# Mutating a minibinder against a Gigaspora rosea PAS domain-containing protein

The target is a PAS domain-containing protein from Gigaspora rosea.

Target sequence: MSSPLMMLSKSENSNFIDLVYNFDWSSTPLGSMDSWDPVLKNATNLCLKTEFPMCMFIDPSNWIILHNKAFVPLIKRTEPALGKRTKDYWPDIYAIYHNVEFNRITTTGKGLYYKDRQHRNGYDEETYSSYTLSPIFKSDATICAICCLAQETTQQDLNTRRLKLLEEFDHLTSS

Starting binder: MTEAEKERKRIKERRAQLIAILSILKIHYSFDLNNTKANGLENNPQQQMIARFFRRLIAKTQKAIAELDAKLA

Structure prediction before any mutation:
Amino acid sequence: MSSPLMMLSKSENSNFIDLVYNFDWSSTPLGSMDSWDPVLKNATNLCLKTEFPMCMFIDPSNWIILHNKAFVPLIKRTEPALGKRTKDYWPDIYAIYHNVEFNRITTTGKGLYYKDRQHRNGYDEETYSSYTLSPIFKSDATICAICCLAQETTQQDLNTRRLKLLEEFDHLTSS
Amino acid sequence: MTEAEKERKRIKERRAQLIAILSILKIHYSFDLNNTKANGLENNPQQQMIARFFRRLIAKTQKAIAELDAKLA
């Protein structure tokens, strides 16, 4: 059993990252991660490491779900989403919204932005949610995934996390 | 594998990494711009500074990709 100090030295995000990498992707239409396009593999790694809620819908023929830990609270179901087809996991939402949205993105090559309503939790705390849907292009300019970036937090928290993200990416680009 | 082949492989691997970085940066930038507009914060100095940081880093990443493309040509 890990000591409390050992658990504090590990992030819960690291445990979720291991869950995604150990997931049986070969049982999905995507195949094992070793077979994935290098741009897709790198984008997946960046998505998994960020504190912003992100969900990828991979492969236009299948729209397979892969999300980071921060996105978990936004999934309003108890069944695991990882590795499922979007059409199968959210059939009603897919039929009404995702099918049209994903088709528009794949035909135009441009992302979409939606502002959700403000709502309060059971302790009268204000939350904000809004999201983008953006295509991820491979080096050959074909779309390999659509990425949802969602946020349910205050503007102050957004700014702080944006600066942290930018500094981290500046380091990655410089290395 | 020859030294030339090893170097070309390293360049291709770094290029794929930078393309992914650029994609994720553009996604976050797009969210930030839309969120700033939706909340009426276009004249807020901190939002303007964040937007400039995004633009500078995107440009830096694009330049790095172009330099690798030249090496692969």

All structures and outcomes here are computed predictions, not laboratory measurements.

## Step 1: N35Q

Binder N35, on helix 1, hydrogen-bonds to target Q155, and N35Q lengthens it by one carbon. The variant is predicted to perform worse than the starting design, which remains the running best.

Q35 touches target Q155 but bonds to target R162 instead, while binder H28 and F54 lose that arginine. The longer amide may rearrange its neighbours unfavourably.

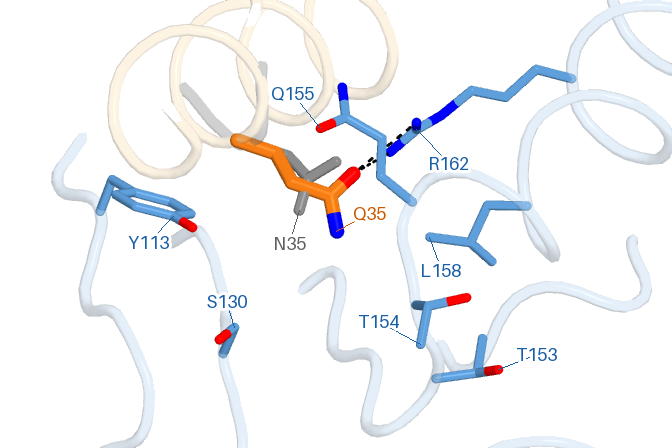
N35Q, with the old side chain gray, the new one orange, and target residues including Q155 and R162 blue. Throughout, dashed lines are the polar contacts of just the one model drawn; the discussion ignores those that don't recur across predictions.

## Step 2: I19Y

I19Y replaces a helix 1 isoleucine lying against target V39 and S139. With this mutation, predicted binding stays about the same, so I19 remains.

Tyrosine meets the same partners, suggesting that its ring and hydroxyl find nothing extra to engage.

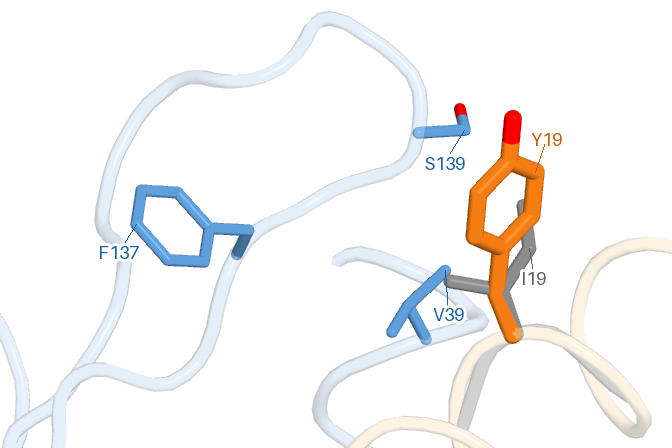
I19Y beside target V39, F137 and S139.

## Step 3: T61Y

On helix 2, binder T61 hydrogen-bonds to target T173. Given T61Y, the binder is expected to bind better, and this becomes the running best.

Y61 rests against target T173 and hydrogen-bonds to the backbone of F169, so its longer reach probably helps. Elsewhere, binder F53, R56 and K60 gain contacts with target D170, while binder R14 loses its bonds to the target backbone.

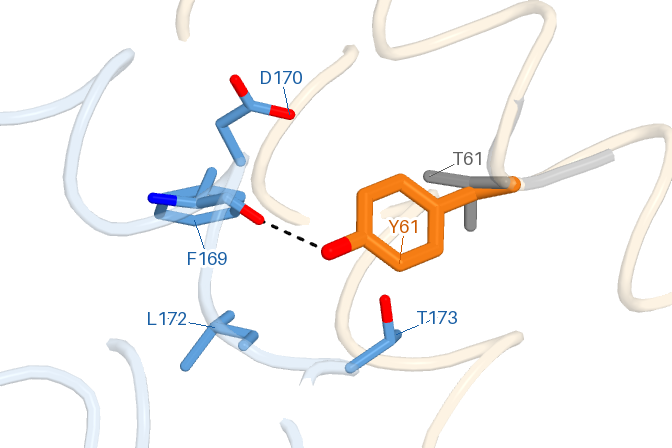
T61Y with target F169, D170, L172 and T173.

## Step 4: L57I

Binder L57, on helix 2, sits against target L166, F169 and D170. The L57I variant loses predicted affinity and is dropped.

Of those partners, I57 keeps only D170. Moving the branch closer to the backbone apparently spoils the fit to the hydrophobic pair, despite the unchanged size.

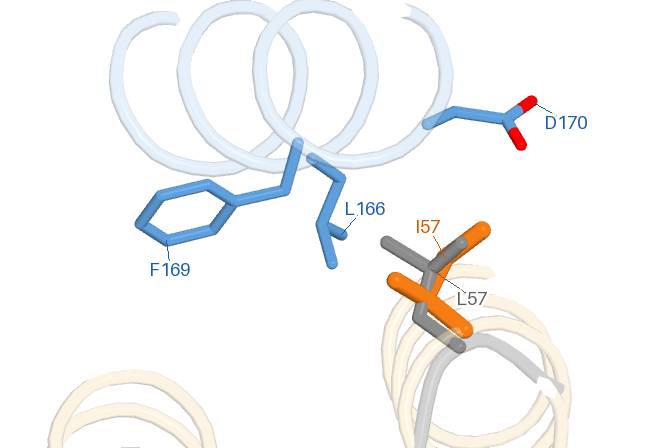
L57I against target L166, F169 and D170.

## Step 5: H28W

H28W enlarges a helix 1 histidine that nestles among target F52, L149 and L165 and hydrogen-bonds to R162. The variant is computed to perform far worse than the running best, so H28 stays.

W28 trades target R162 for F169, while binder L57 loses F169 and binder I24 loses target A43. The larger ring probably crowds the surrounding interface.

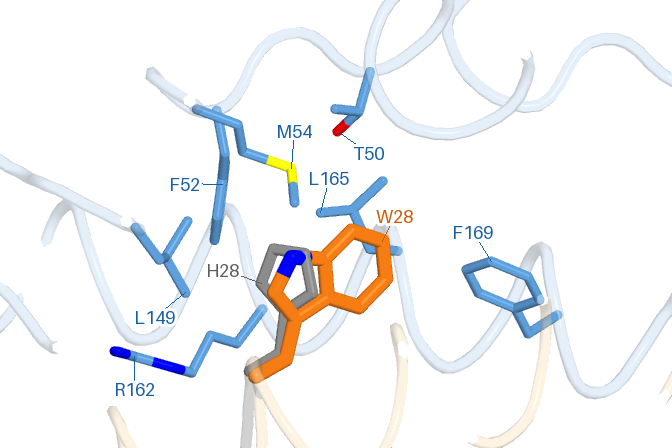
H28W among target F52, L149, R162, L165 and F169.

## Step 6: A20V

Binder A20, on helix 1, touches target N42 and A43. When A20V is applied, binding is predicted to weaken sharply, and the mutation is discarded.

The variant cannot be placed reliably on the target, so its contacts are unknown. Plausibly, the two proteins approach too closely here for valine's extra methyl groups.

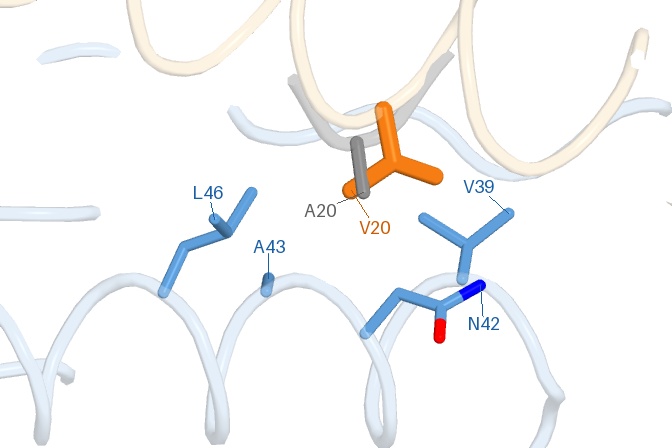
A20V near target V39, N42, A43 and L46.

## Step 7: N34Y

Binder N34, on helix 1, leans on target Y113. Given N34Y, the binder is expected to bind about as well as before, and N34 stays.

Y34 also touches only target Y113, so pairing aromatic rings seems to offer little here.

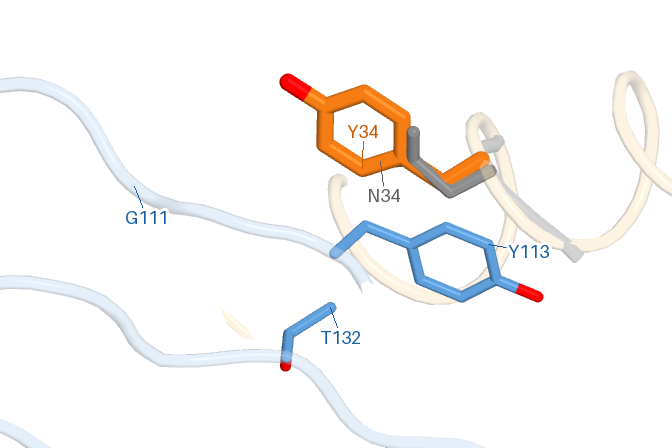
N34Y with target G111, Y113 and T132.

## Step 8: S23Q

S23Q changes a helix 1 serine that has no lasting contact with the target. The variant gains predicted affinity and becomes the running best.

Q23 lies against target F137 and hydrogen-bonds to its backbone. Glutamine likely spans a gap that serine is too short to cross.

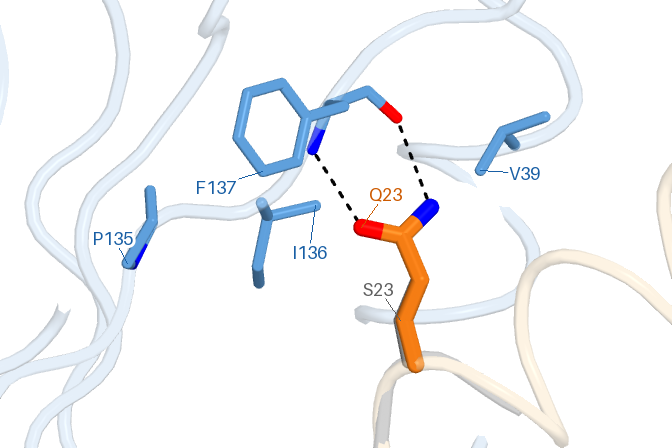
S23Q beside target P135, I136 and F137.

## Step 9: N34Y and N35E

N34Y and N35E change adjacent helix 1 residues that contact target Y113 and Q155, respectively. The pair is modelled as performing on par with the running best and is not kept.

Y34 still touches target Y113, and E35 hydrogen-bonds to target Y113 and Q151. Binder N39 picks up target Q155, while binder H28 loses target R162. These gains and losses may roughly cancel.

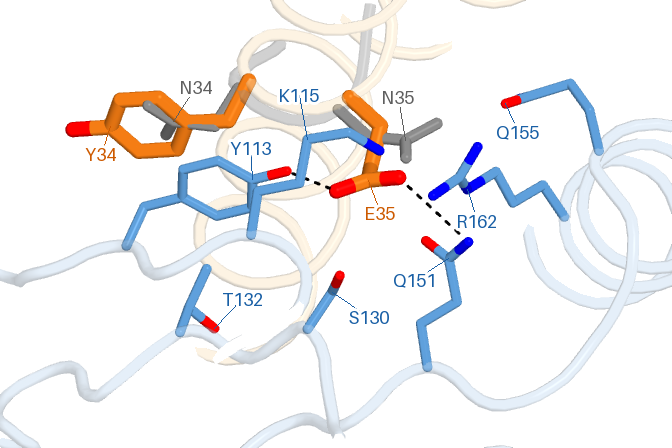
N34Y and N35E with target Y113, Q151, Q155 and R162.

## Step 10: N34Y and F53R

Here N34Y, beside target Y113, accompanies F53R, which replaces a helix 2 ring covering target L166, E167 and D170. With both applied, binding is expected to weaken, so neither is carried forward.

R53 keeps target L166 and forms a salt bridge with E167 but loses D170, and contacts around target R162 shift. Since N34Y alone makes little difference in step 7, F53R is the likelier cause: a charge pair may not repay the loss of a broad nonpolar face.

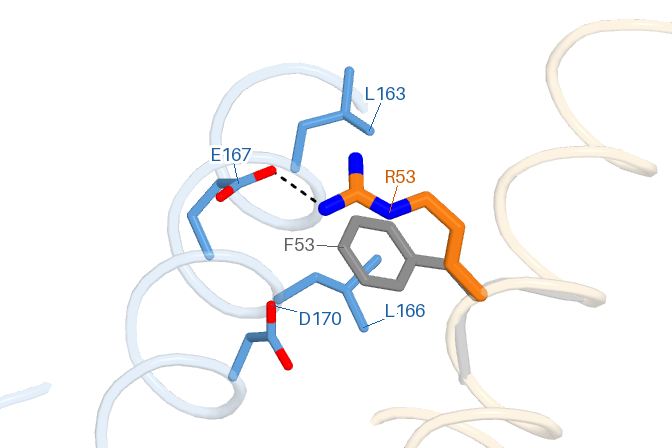
F53R over target L163, L166, E167 and D170.

## Step 11: R10K and D32S

R10K and D32S both fall on helix 1. Binder R10 has no persistent target partner, whereas D32 forms a salt bridge with target R162. Given both mutations, the binder is predicted to bind better, making this the running best.

K10 remains unengaged, and S32 touches target R162 without the salt bridge. Binder H28 loses that arginine, while binder N35 gains hydrogen bonds to it and to target Y113. Serine may let this polar network settle more favourably, but neither mutation is tested alone, so credit stays with the pair.

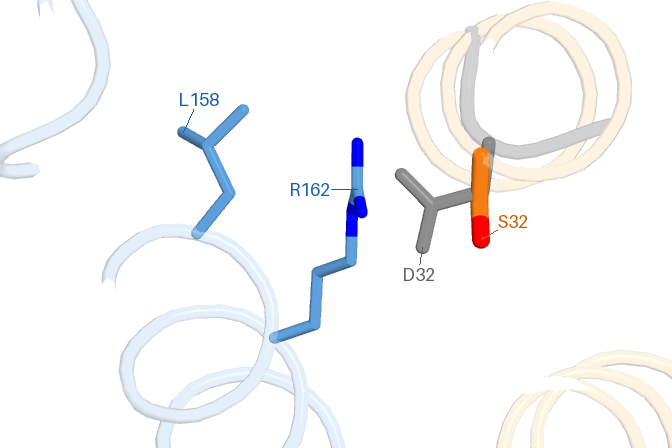
D32S beside target L158 and R162.

## Step 12: L25F and R56K

Binder L25, on helix 1, touches target F169, and binder R56, on helix 2, forms a salt bridge with target D170. The variant with L25F and R56K loses computed affinity and is set aside.

F25 adds target L166, but binder I21 loses target F169, binder H28 loses target L165, and K56 drops the salt bridge. Crowding by the ring, lysine's shorter reach, or both could be responsible.

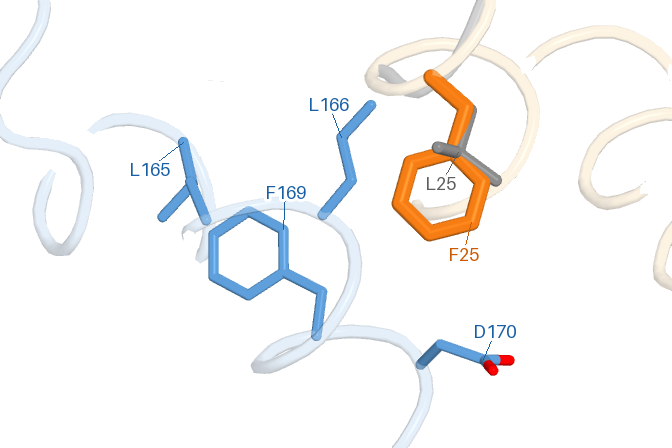
L25F near target L165, L166, F169 and D170.

## Step 13: Y61F

Y61F removes the hydroxyl from the helix 2 tyrosine that contacts target T173 and F169 and bonds to the latter's backbone. The variant is predicted to perform far worse than the running best, so Y61 stays.

F61 keeps both neighbours and adds target L172, but cannot form the hydrogen bond. This suggests that the hydroxyl supplies much of tyrosine's benefit.

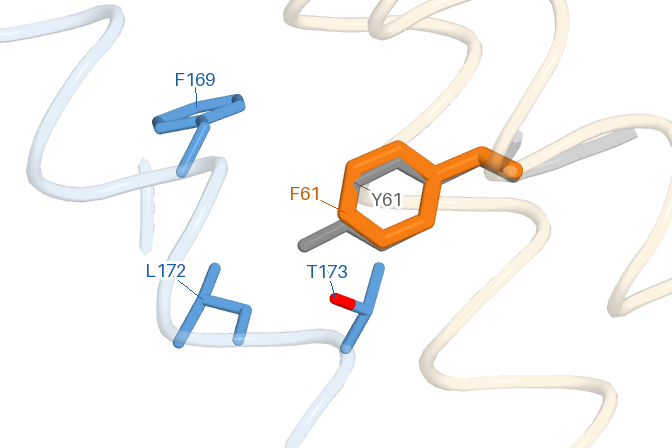
Y61F against target F169, L172 and T173.

## Step 14: R14G

Binder R14, on helix 1, now only grazes target L172. When R14G is applied, modelled binding weakens, and arginine is retained.

G14 has no stable target contact, and the shifts elsewhere do not clearly explain the result. Glycine's flexibility may destabilize the helix.

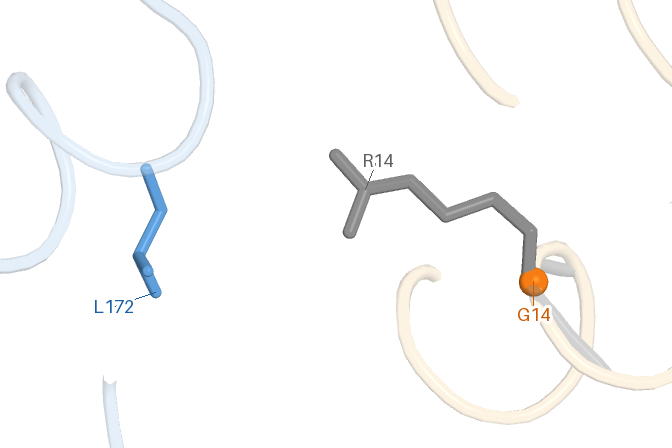
R14G near target L172.

## Step 15: F31T

Binder F31, on helix 1, spreads across target strand residues Y113, Y131, T132, L149, A150 and Q151. Given F31T, the binder is expected to bind far worse, so F31 stays.

T31 hydrogen-bonds to target T132 and touches L149 but loses the rest. A small polar side chain apparently cannot replace the ring's wide coverage.

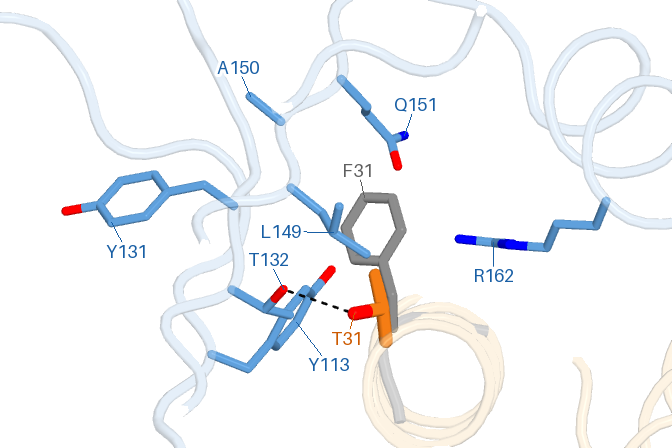
F31T among target Y113, Y131, T132, L149, A150 and Q151.

## The resulting design

The overall best carries R10K, S23Q, D32S and T61Y, and is predicted to bind far better than the starting design.

Final binder: MTEAEKERKKIKERRAQLIAILQILKIHYSFSLNNTKANGLENNPQQQMIARFFRRLIAKYQKAIAELDAKLA

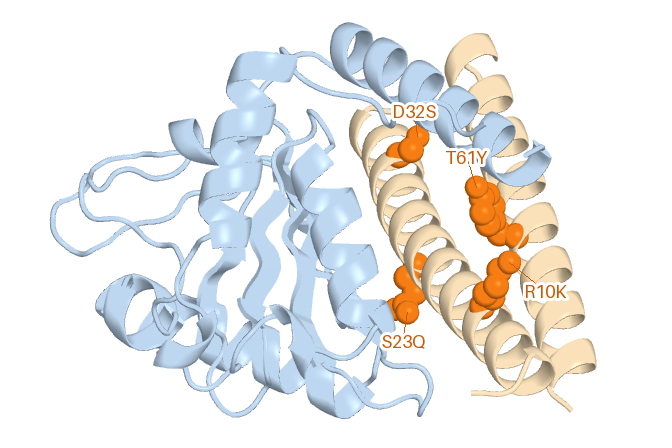
The final complex, with the target pale blue, the binder pale orange, and side chains that differ from the start as orange spheres.

## What this target wants from a binder

The predictions favor closely fitted nonpolar contacts: binder F31 across the target's strands, L57 against target L166 and F169, and probably F53 along the same target helix. They also favor a small residue at binder position 20 and histidine over tryptophan at 28.

Around these, they favor polar side chains long enough to reach the target's backbone, as binder Q23 does at F137 and binder Y61 at F169. Binder K10 and S32 are supported only as a pair.

The largest predicted losses, and so the changes most worth avoiding, come from adding bulk at binder positions 20 or 28, removing the ring at 31, and removing the hydroxyl at 61. The predictions also disfavor glycine at 14, glutamine at 35, isoleucine at 57, L25F combined with R56K, and probably arginine at 53.